# Nanobody design against an Arthrobacter DUF4166 protein

The target was a DUF4166 domain-containing protein from Arthrobacter.

Target sequence: MSGIYREVLGSAFDRLRPELRDYFSLPVGAVGTGTGTFARAGCPRPALRPLMRAVPLRGAFFGDYGEQVPFSIENRAHRDAAGRPALTAVRTFRFPSATRIFEDTTTLVAPGRLQDALGTGRRLVTGLALSPRADGALVMDSFGAALHLGPVRVPLPGPVGASARVVQWWDAASGRFRISAEVRQRQLGTVFVYDGAFDYAVG

Starting nanobody binder, numbered sequentially along the chain: QLQLVESGGGLVQAGGSLRLSCTASGSYLALGWFRQGPGKEREFVAYIFSSSGNAYYADSVKGRFTISRDNAKNTLYLQMNSLKSEDTAVYYCAAIRDILELLVFVWGKGTRVTVSS

Folding the sequences together gives this model.
């Protein structure tokens, strides 16, 4: 069952726009795909790009930056090895000079608790807090970042880790989904963004 | 074992110069300077990579500040010229490490720079 978002939101799930309820209800075993364009994507601060390139989190943040960046997304609902329901998202960013992957798995790890594991190795792990906005959008906030080293969990204090806010909504005027994401590191400020529009289908 | 020891802050008149030092023991991807002015968020000033020596600057300090290293002493310098009142801040030395493909920052205690007009 792709009910991980409904499980966490409870009755608040019904306050989301119908199109978002469909998006966030991908059944286990199903795949959703989408394509679109980010108005901007990557590391928006030029002075930080060399640092981001020197220490990339594989399958996640990178030091590229562009405007009008084509992208695709593949969402796959599944169960993890422990039988817990999960959603794996792979976003492909097509910069003129490079293709970059942003991948994560969101897992229902306990009643009411979502965990997001980022990168190819899924070593950067955060909690996710979900809230509906009055207009029926979904707001997702990360918290409690940690490194997972096999069975050992190493918490990262807020100043060391990054936090993200992602807002997803339905744009009725264009008939498309919209997404806006900002990743902030407390000492550096904004280190990563993507915002844009996309079409999406389950199939 | 990381230790960062800063020095060189003080009071200086606008248009003047000041040099900050940071002695850092250990191994780092990069060393840098950040600052926090009154009522403001901490902001990046400059950093230098340990291996290449390449340096990068915030737009607000380009052409006025120069970051450099003495590799033999493992000491980072920030030469601040043509100082403005807007440069008034606590300046922090930072060591930037690569831990499991994450950037991890270790901060010094800070040294105060006050630019009077």
């Amino acid at each position: 069952m792709s009910g991980i978002y409904r499980e966490v939101l409870g009755s608040a799930f019904d306050r989301l726009r119908p199109e978002l309820r469909d998006y966030f209800s991908l059944p286990v075993g199903a795949v959703g795909t989408g394509t679109g364009t980010f108005a901007r994507a990557g590391c928006p601060r030029p002075a930080l790009r060399p640092l981001m390139r020197a220490v990339p989190l594989r399958g996640a943040f990178f030091g590229d930056y562009g405007e009008q960046v084509p992208f695709s997304i593949e969402n796959r609902a599944h169960r993890d090895a422990a039988g817990r329901p999960a959603l794996t998202a792979v976003r492909t960013f097509r910069f003129p000079s490079a293709t970059r992957i942003f991948e994560d798995t969101t897992t229902l790890v306990a009643p009411g608790r979502l965990q997001d594991a980022l990168g190819t190795g899924r070593r950067l792990v955060t909690g996710l807090a979900l809230s509906p906005r009055a207009d029926g959008a979904l707001v997702m906030d990360s918290f409690g970042a940690a490194l997972h080293l096999g069975p050992v969990r190493v918490p990262l204090p807020g100043p060391v880790g990054a936090s993200a806010r992602v807002v997803q909504w339905w744009d009725a005027a264009s008939g498309r989904f919209r997404i806006s994401a900002e990743v902030r590191q407390r000492q550096l400020g904004t280190v990563f963004v993507y915002d844009g529009a996309f079409d999406y289908a389950v199939g | 074992q990381l230790q960062l020891v800063e020095s060189g802050g003080g009071l200086v008149q606008a248009g003047g110069s000041l040099r900050l030092s940071c002695t850092a023991s250990g191994s780092y991807l990069a060393l840098g300077w950040f600052r926090q002015g009154p009522g403001k968020e901490r902001e990046f000033v400059a950093y230098i990579f340990s291996s290449s020596g390449n340096a990068y600057y915030a737009d607000s300090v380009k052409g006025r500040f120069t970051i450099s290293r003495d590799n033999a002493k493992n000491t980072l310098y920030l030469q601040m010229n043509s100082l403005k009142s807007e440069d008034t801040a606590v300046y922090y030395c930072a060591a930037i490490r690569d831990i499991l493909e994450l950037l991890v920052f270790v901060w010094g205690k800070g040294t105060r720079v006050t630019v009077s007009s």

All structures and binding outcomes described here were computed, and none was measured in an assay.

## Trial 1. L29N, I96T and F105M

Binder swaps L29N, I96T and F105M were flagged for a large loss of predicted affinity. In the starting design, binder L29 lay against target A54 and V55, I96 against target L51, and F105 against target L188. The variant could not be placed reliably on the target. More polar side chains at 29 and 96 probably suited these hydrophobic partners poorly, although no swap was tested alone. The starting sequence remained the working design.

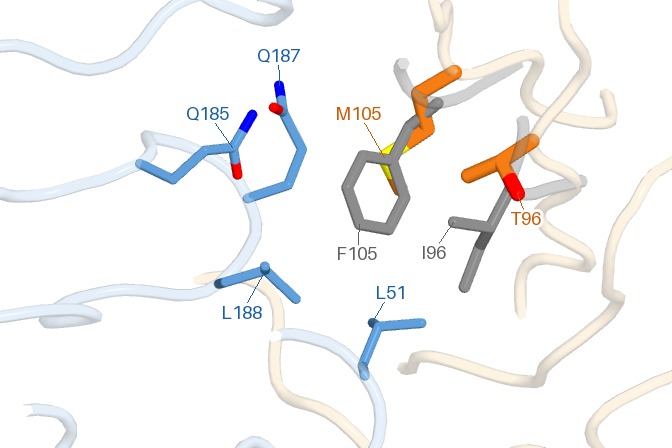
F105M and I96T, overlaid on the earlier pose near target L51, Q187 and L188, with old side chains gray, new ones orange and target residues blue. Only one of the repeated predictions is pictured each time, with dashes for its possible hydrogen bonds; the discussion ignores those that don't recur across predictions.

## Trial 2. D98N and E101H

For D98N and E101H, the predicted consequence was better binding. Binder N98 kept the aspartate's contact with target V55, while H101 gave up the glutamate's packing on target L57 and only grazed V55 and P56. Elsewhere, binder Y56 gained contact with target A47, and F105 with target Q187. Removing negative charge beside a hydrophobic stretch may have lowered the cost of shedding water. Both swaps entered the working design.

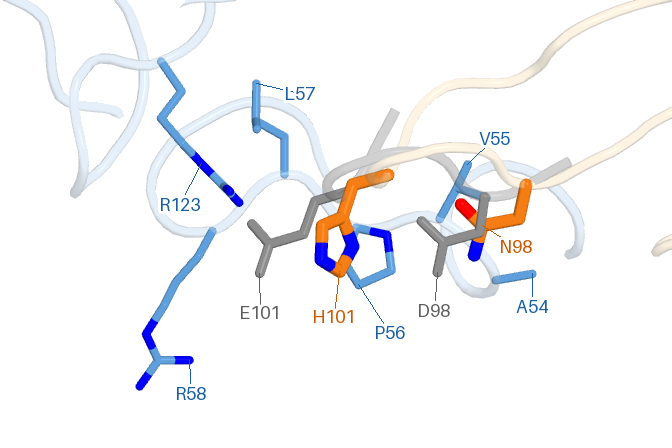
E101H and D98N near target V55, P56 and L57.

## Trial 3. I99L, H101G and L103I

In the variant with I99L, H101G and L103I, the modelled interaction was strengthened. Binder I103 retained the leucine's contacts with target L51 and V55 and also reached L188. Position 99, previously without a stable contact, now brushed target L147, and G101 remained marginal near target V55, P56 and L57. Binder L102 picked up target L124, and V104 picked up target V160. Glycine's flexibility and isoleucine's shape may together have seated the loop better. All three swaps were carried forward.

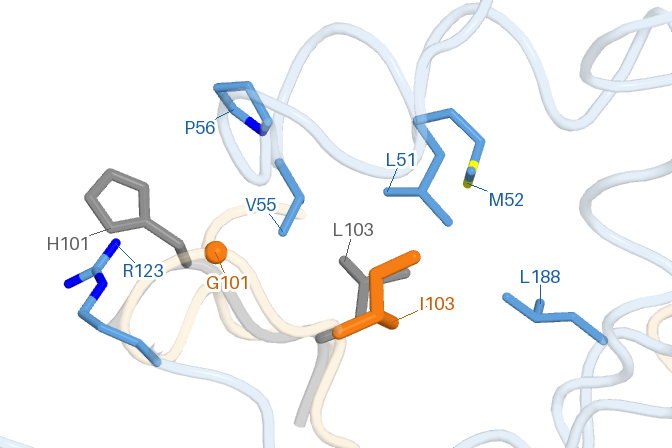
L103I and H101G near target L51, V55, P56 and L188.

## Trial 4. L29W, N98I and G101L

L29W, N98I and G101L were flagged for a steep fall in computed affinity. Binder L29 had rested on target A54 and N98 on target V55, with G101 only skimming the surface. No dependable binding geometry emerged for the variant. The added hydrophobic bulk may not have fitted, and the working design was unchanged.

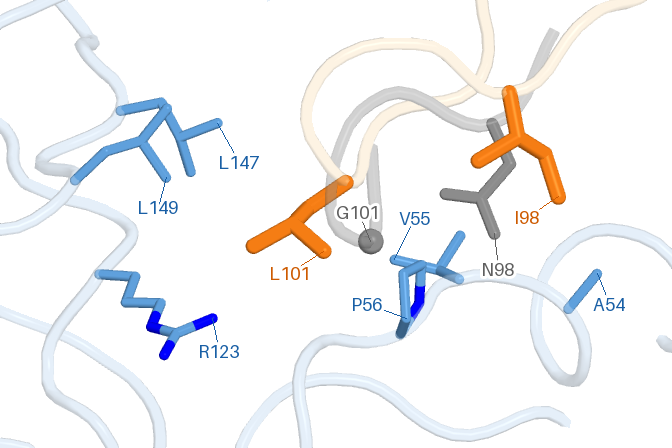
G101L and N98I near target A54, V55, P56 and L147.

## Trial 5. A55T and L102G

The predicted consequence of A55T and L102G was much worse binding. Binder position 55 had no stable target contact before or after. Binder L102 had nestled among target L124, L147 and L156, whereas G102 merely brushed target V55. Binder F44, I103 and V104 also lost their respective contacts with target L48, L188 and V160. Removing a leucine from this hydrophobic cluster was the likelier cause, though it was not isolated. Neither swap was kept.

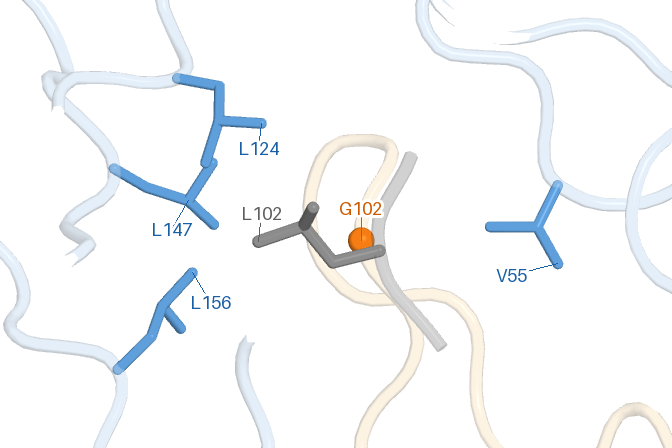
L102G near target V55, L124, L147 and L156.

## Trial 6. I96M and F105N

In the variant with I96M and F105N, the modelled interaction was greatly weakened. Binder M96 only grazed target L51, on which I96 had packed. N105 stayed against target Q187 and formed a backbone hydrogen bond with it, but lost the phenylalanine's contact with target L188. Binder L29, F44 and L102 also lost target A54, L48 and L147, respectively. The hydrogen bond apparently did not compensate for the missing nonpolar packing, and both swaps were dropped.

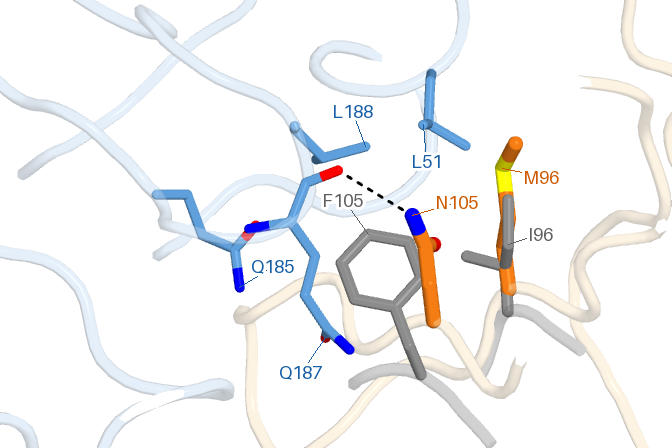
F105N and I96M near target L51, Q187 and L188.

## Trial 7. L29Y, Y47I and G101I

L29Y, Y47I and G101I were flagged for a large predicted affinity loss. Binder Y47 had hydrogen-bonded to the backbone of target A47 and L51 while packing on L51. Isoleucine has no hydroxyl for such bonds, and the other swaps added bulk near target A54 and V55. The variant's placement was too uncertain to distinguish these possible causes, and the working design stood.

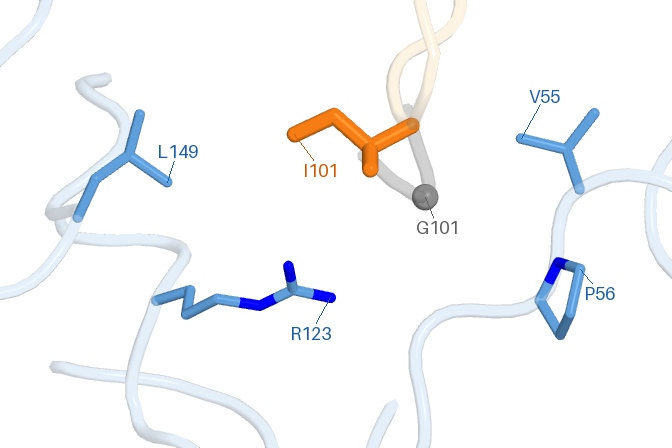
G101I, overlaid on the earlier pose near target V55, P56, R123 and L149.

## Trial 8. G101L and L102I

For G101L and L102I, the computed consequence was far poorer binding. Binder L101 made only glancing contacts, as glycine had, now including target R123. I102 kept target L147 but lost L124 and L156, while binder I103 and V104 lost target L188 and V160, respectively. Since leucine and isoleucine are similarly hydrophobic, the result suggested a need for leucine's shape at 102, glycine's freedom at 101, or both. Neither swap was retained.

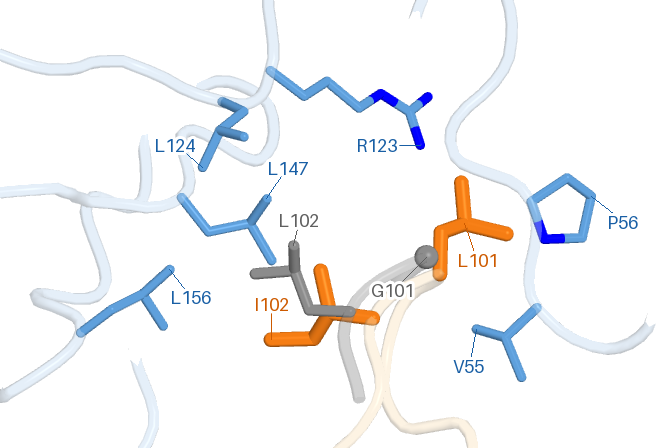
L102I and G101L near target R123, L124, L147 and L156.

## Trial 9. F49Y, Y56V and V104A

In the variant with F49Y, Y56V and V104A, the predicted interaction was much weaker. Binder F49 had covered target P50, L51 and A54, Y56 had lain on target P50, and V104 on target V160. The variant yielded no trustworthy arrangement. Smaller side chains at 56 and 104 may have left gaps, and the new hydroxyl at 49 may have been awkward to bury. The swaps were discarded.

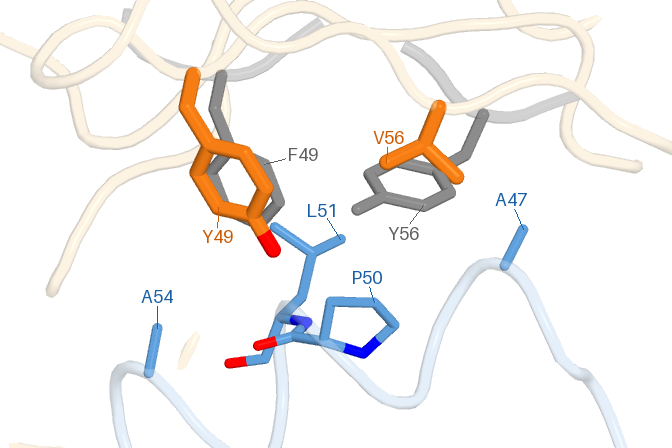
F49Y and Y56V near target P50, L51 and A54.

## Trial 10. Y47D, F49I and F105Y

Y47D, F49I and F105Y were flagged for a sharp drop in expected affinity. The swaps removed the binder rings that had met target P50 and L51, and added a hydroxyl to the ring beside target Q187 and L188. New contacts could not be assigned with confidence. Losing aromatic packing and placing a charge against a nonpolar helix were plausible causes. The working design was unchanged.

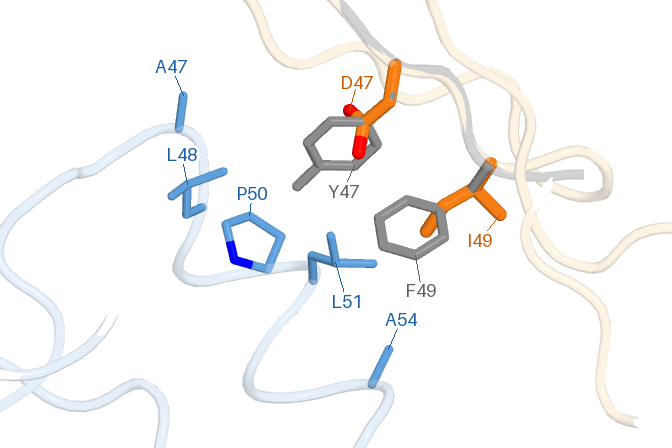
F49I and Y47D, overlaid on the earlier pose near target A47, P50, L51 and A54.

## Trial 11. S50R, G53D and A55G

The predicted consequence of S50R, G53D and A55G was improved binding. None of these binder positions touched the target consistently, before or after, so the contacts did not explain the gain. All three swaps joined the working design.

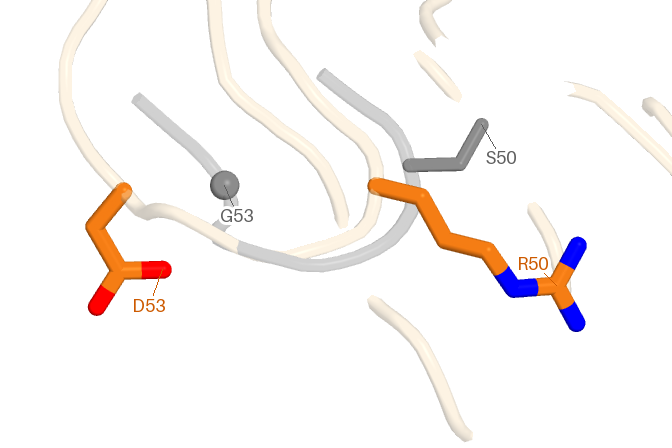
S50R and G53D, with no target residue near enough to be drawn.

## Trial 12. F49Y, Y56P and G101Q

In the variant with F49Y, Y56P and G101Q, the computed interaction was severely weakened. Binder F49 and Y56 had both packed on target P50, and G101 had lain lightly against target V55, P56 and L57. No reliable complex was obtained. Proline removed a ring contact and may have strained the backbone. F49Y had also appeared in trial 9, but its own effect was never separated. The swaps were set aside.

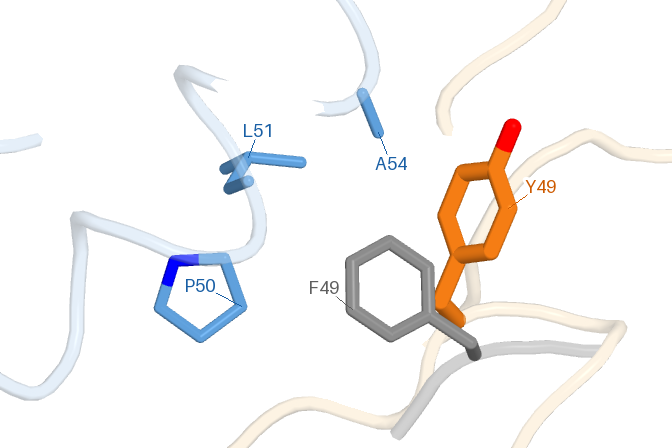
F49Y, overlaid on the earlier pose near target P50, L51 and A54.

## Trial 13. L102D, V104T and F105Y

L102D, V104T and F105Y were flagged for a major loss of predicted affinity. Binder L102 had engaged target L124, L147 and L156, V104 had met target V160, and F105 had lain on target Q185, Q187 and L188. The variant's position was unresolved. Every swap added polarity against a largely hydrophobic surface, and aspartate among leucines was probably costly. None was kept.

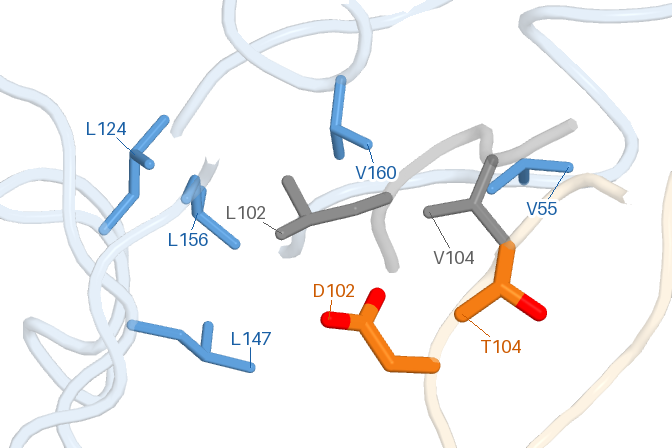
L102D and V104T, overlaid on the earlier pose near target L124, L147, L156 and V160.

## Trial 14. Y47W, I96Q and G101N

For Y47W, I96Q and G101N, the modelled consequence was much poorer binding. Binder Y47 and I96 had both pressed on target L51, while G101 had been peripheral. The variant had no well-defined binding mode. Tryptophan is bulkier than tyrosine and lacks its hydroxyl, and glutamine is polar, so either might have disturbed the fit around target L51. The working design stood.

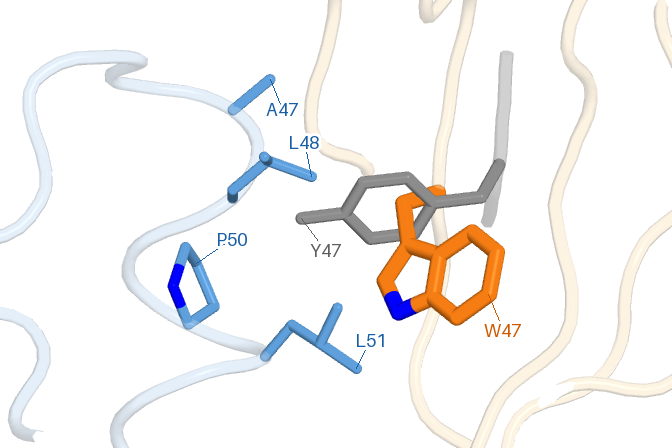
Y47W near target A47, L48, P50 and L51.

## Trial 15. L29E, G101E and I103L

In the variant with L29E, G101E and I103L, the predicted interaction was weakened. Binder E29 lost the leucine's contact with target A54, and E101 grazed target L156 instead of V55, P56 and L57. L103 kept target L51 and L188 but exchanged V55 for Q185, with which it also formed a backbone hydrogen bond.

Binder L99, L100 and L102 gained target A54, P56 and L57, respectively. However, binder N98 and L100 lost target V55 and L149, and F44 lost its backbone hydrogen bond with target Q187. The loop appeared to have shifted into a less favorable arrangement, and the swaps were not adopted.

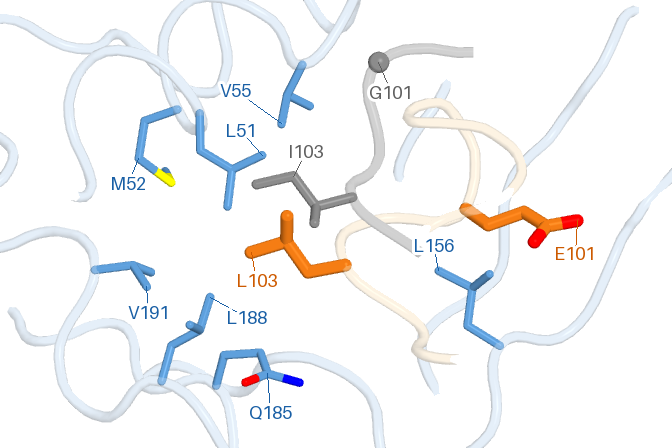
I103L and G101E near target L51, V55, L156, Q185 and L188.

## Final design

The best design came from trial 11 and was predicted to bind far better than the start. It carried S50R, G53D, A55G, D98N, I99L, E101G and L103I, and its interface was modelled with confidence.

Final sequence: QLQLVESGGGLVQAGGSLRLSCTASGSYLALGWFRQGPGKEREFVAYIFRSSDNGYYADSVKGRFTISRDNAKNTLYLQMNSLKSEDTAVYYCAAIRNLLGLIVFVWGKGTRVTVSS

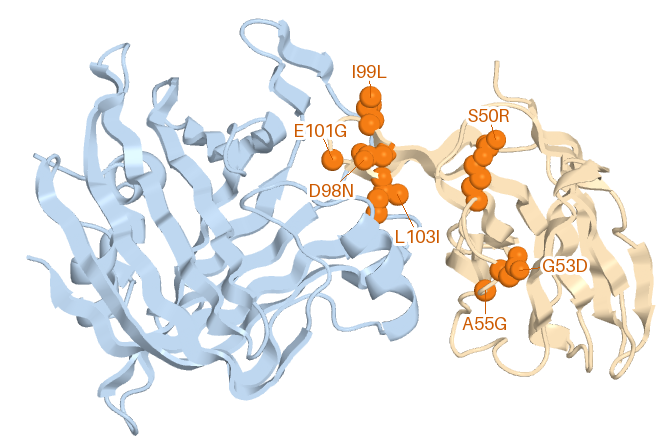
The final complex, with the target pale blue, the binder pale orange and side chains differing from the start as orange spheres.

## What the predictions favored

The predictions favored closely fitted hydrophobic side chains. Binder Y47, F49 and Y56 presented aromatic rings to the helix around target P50 and L51, supported by aliphatic L29 and I96, with Y47 also hydrogen-bonding to the target backbone. Binder L102 occupied the cluster of target L124, L147 and L156, I103 bridged target L51, V55 and L188, V104 covered target V160, and the F105 ring lay on target Q185, Q187 and L188. Binder F34, F44, L100 and W107 added packing, and E41 formed a salt bridge with target R186, but these were never varied.

The best designs had neutral N98 and small, flexible G101. Because swaps always came in groups, preferences at single positions remained inferences. The predictions disfavored combinations that shrank or reshaped the hydrophobic contact residues, made them polar or charged, or replaced G101 with a larger residue.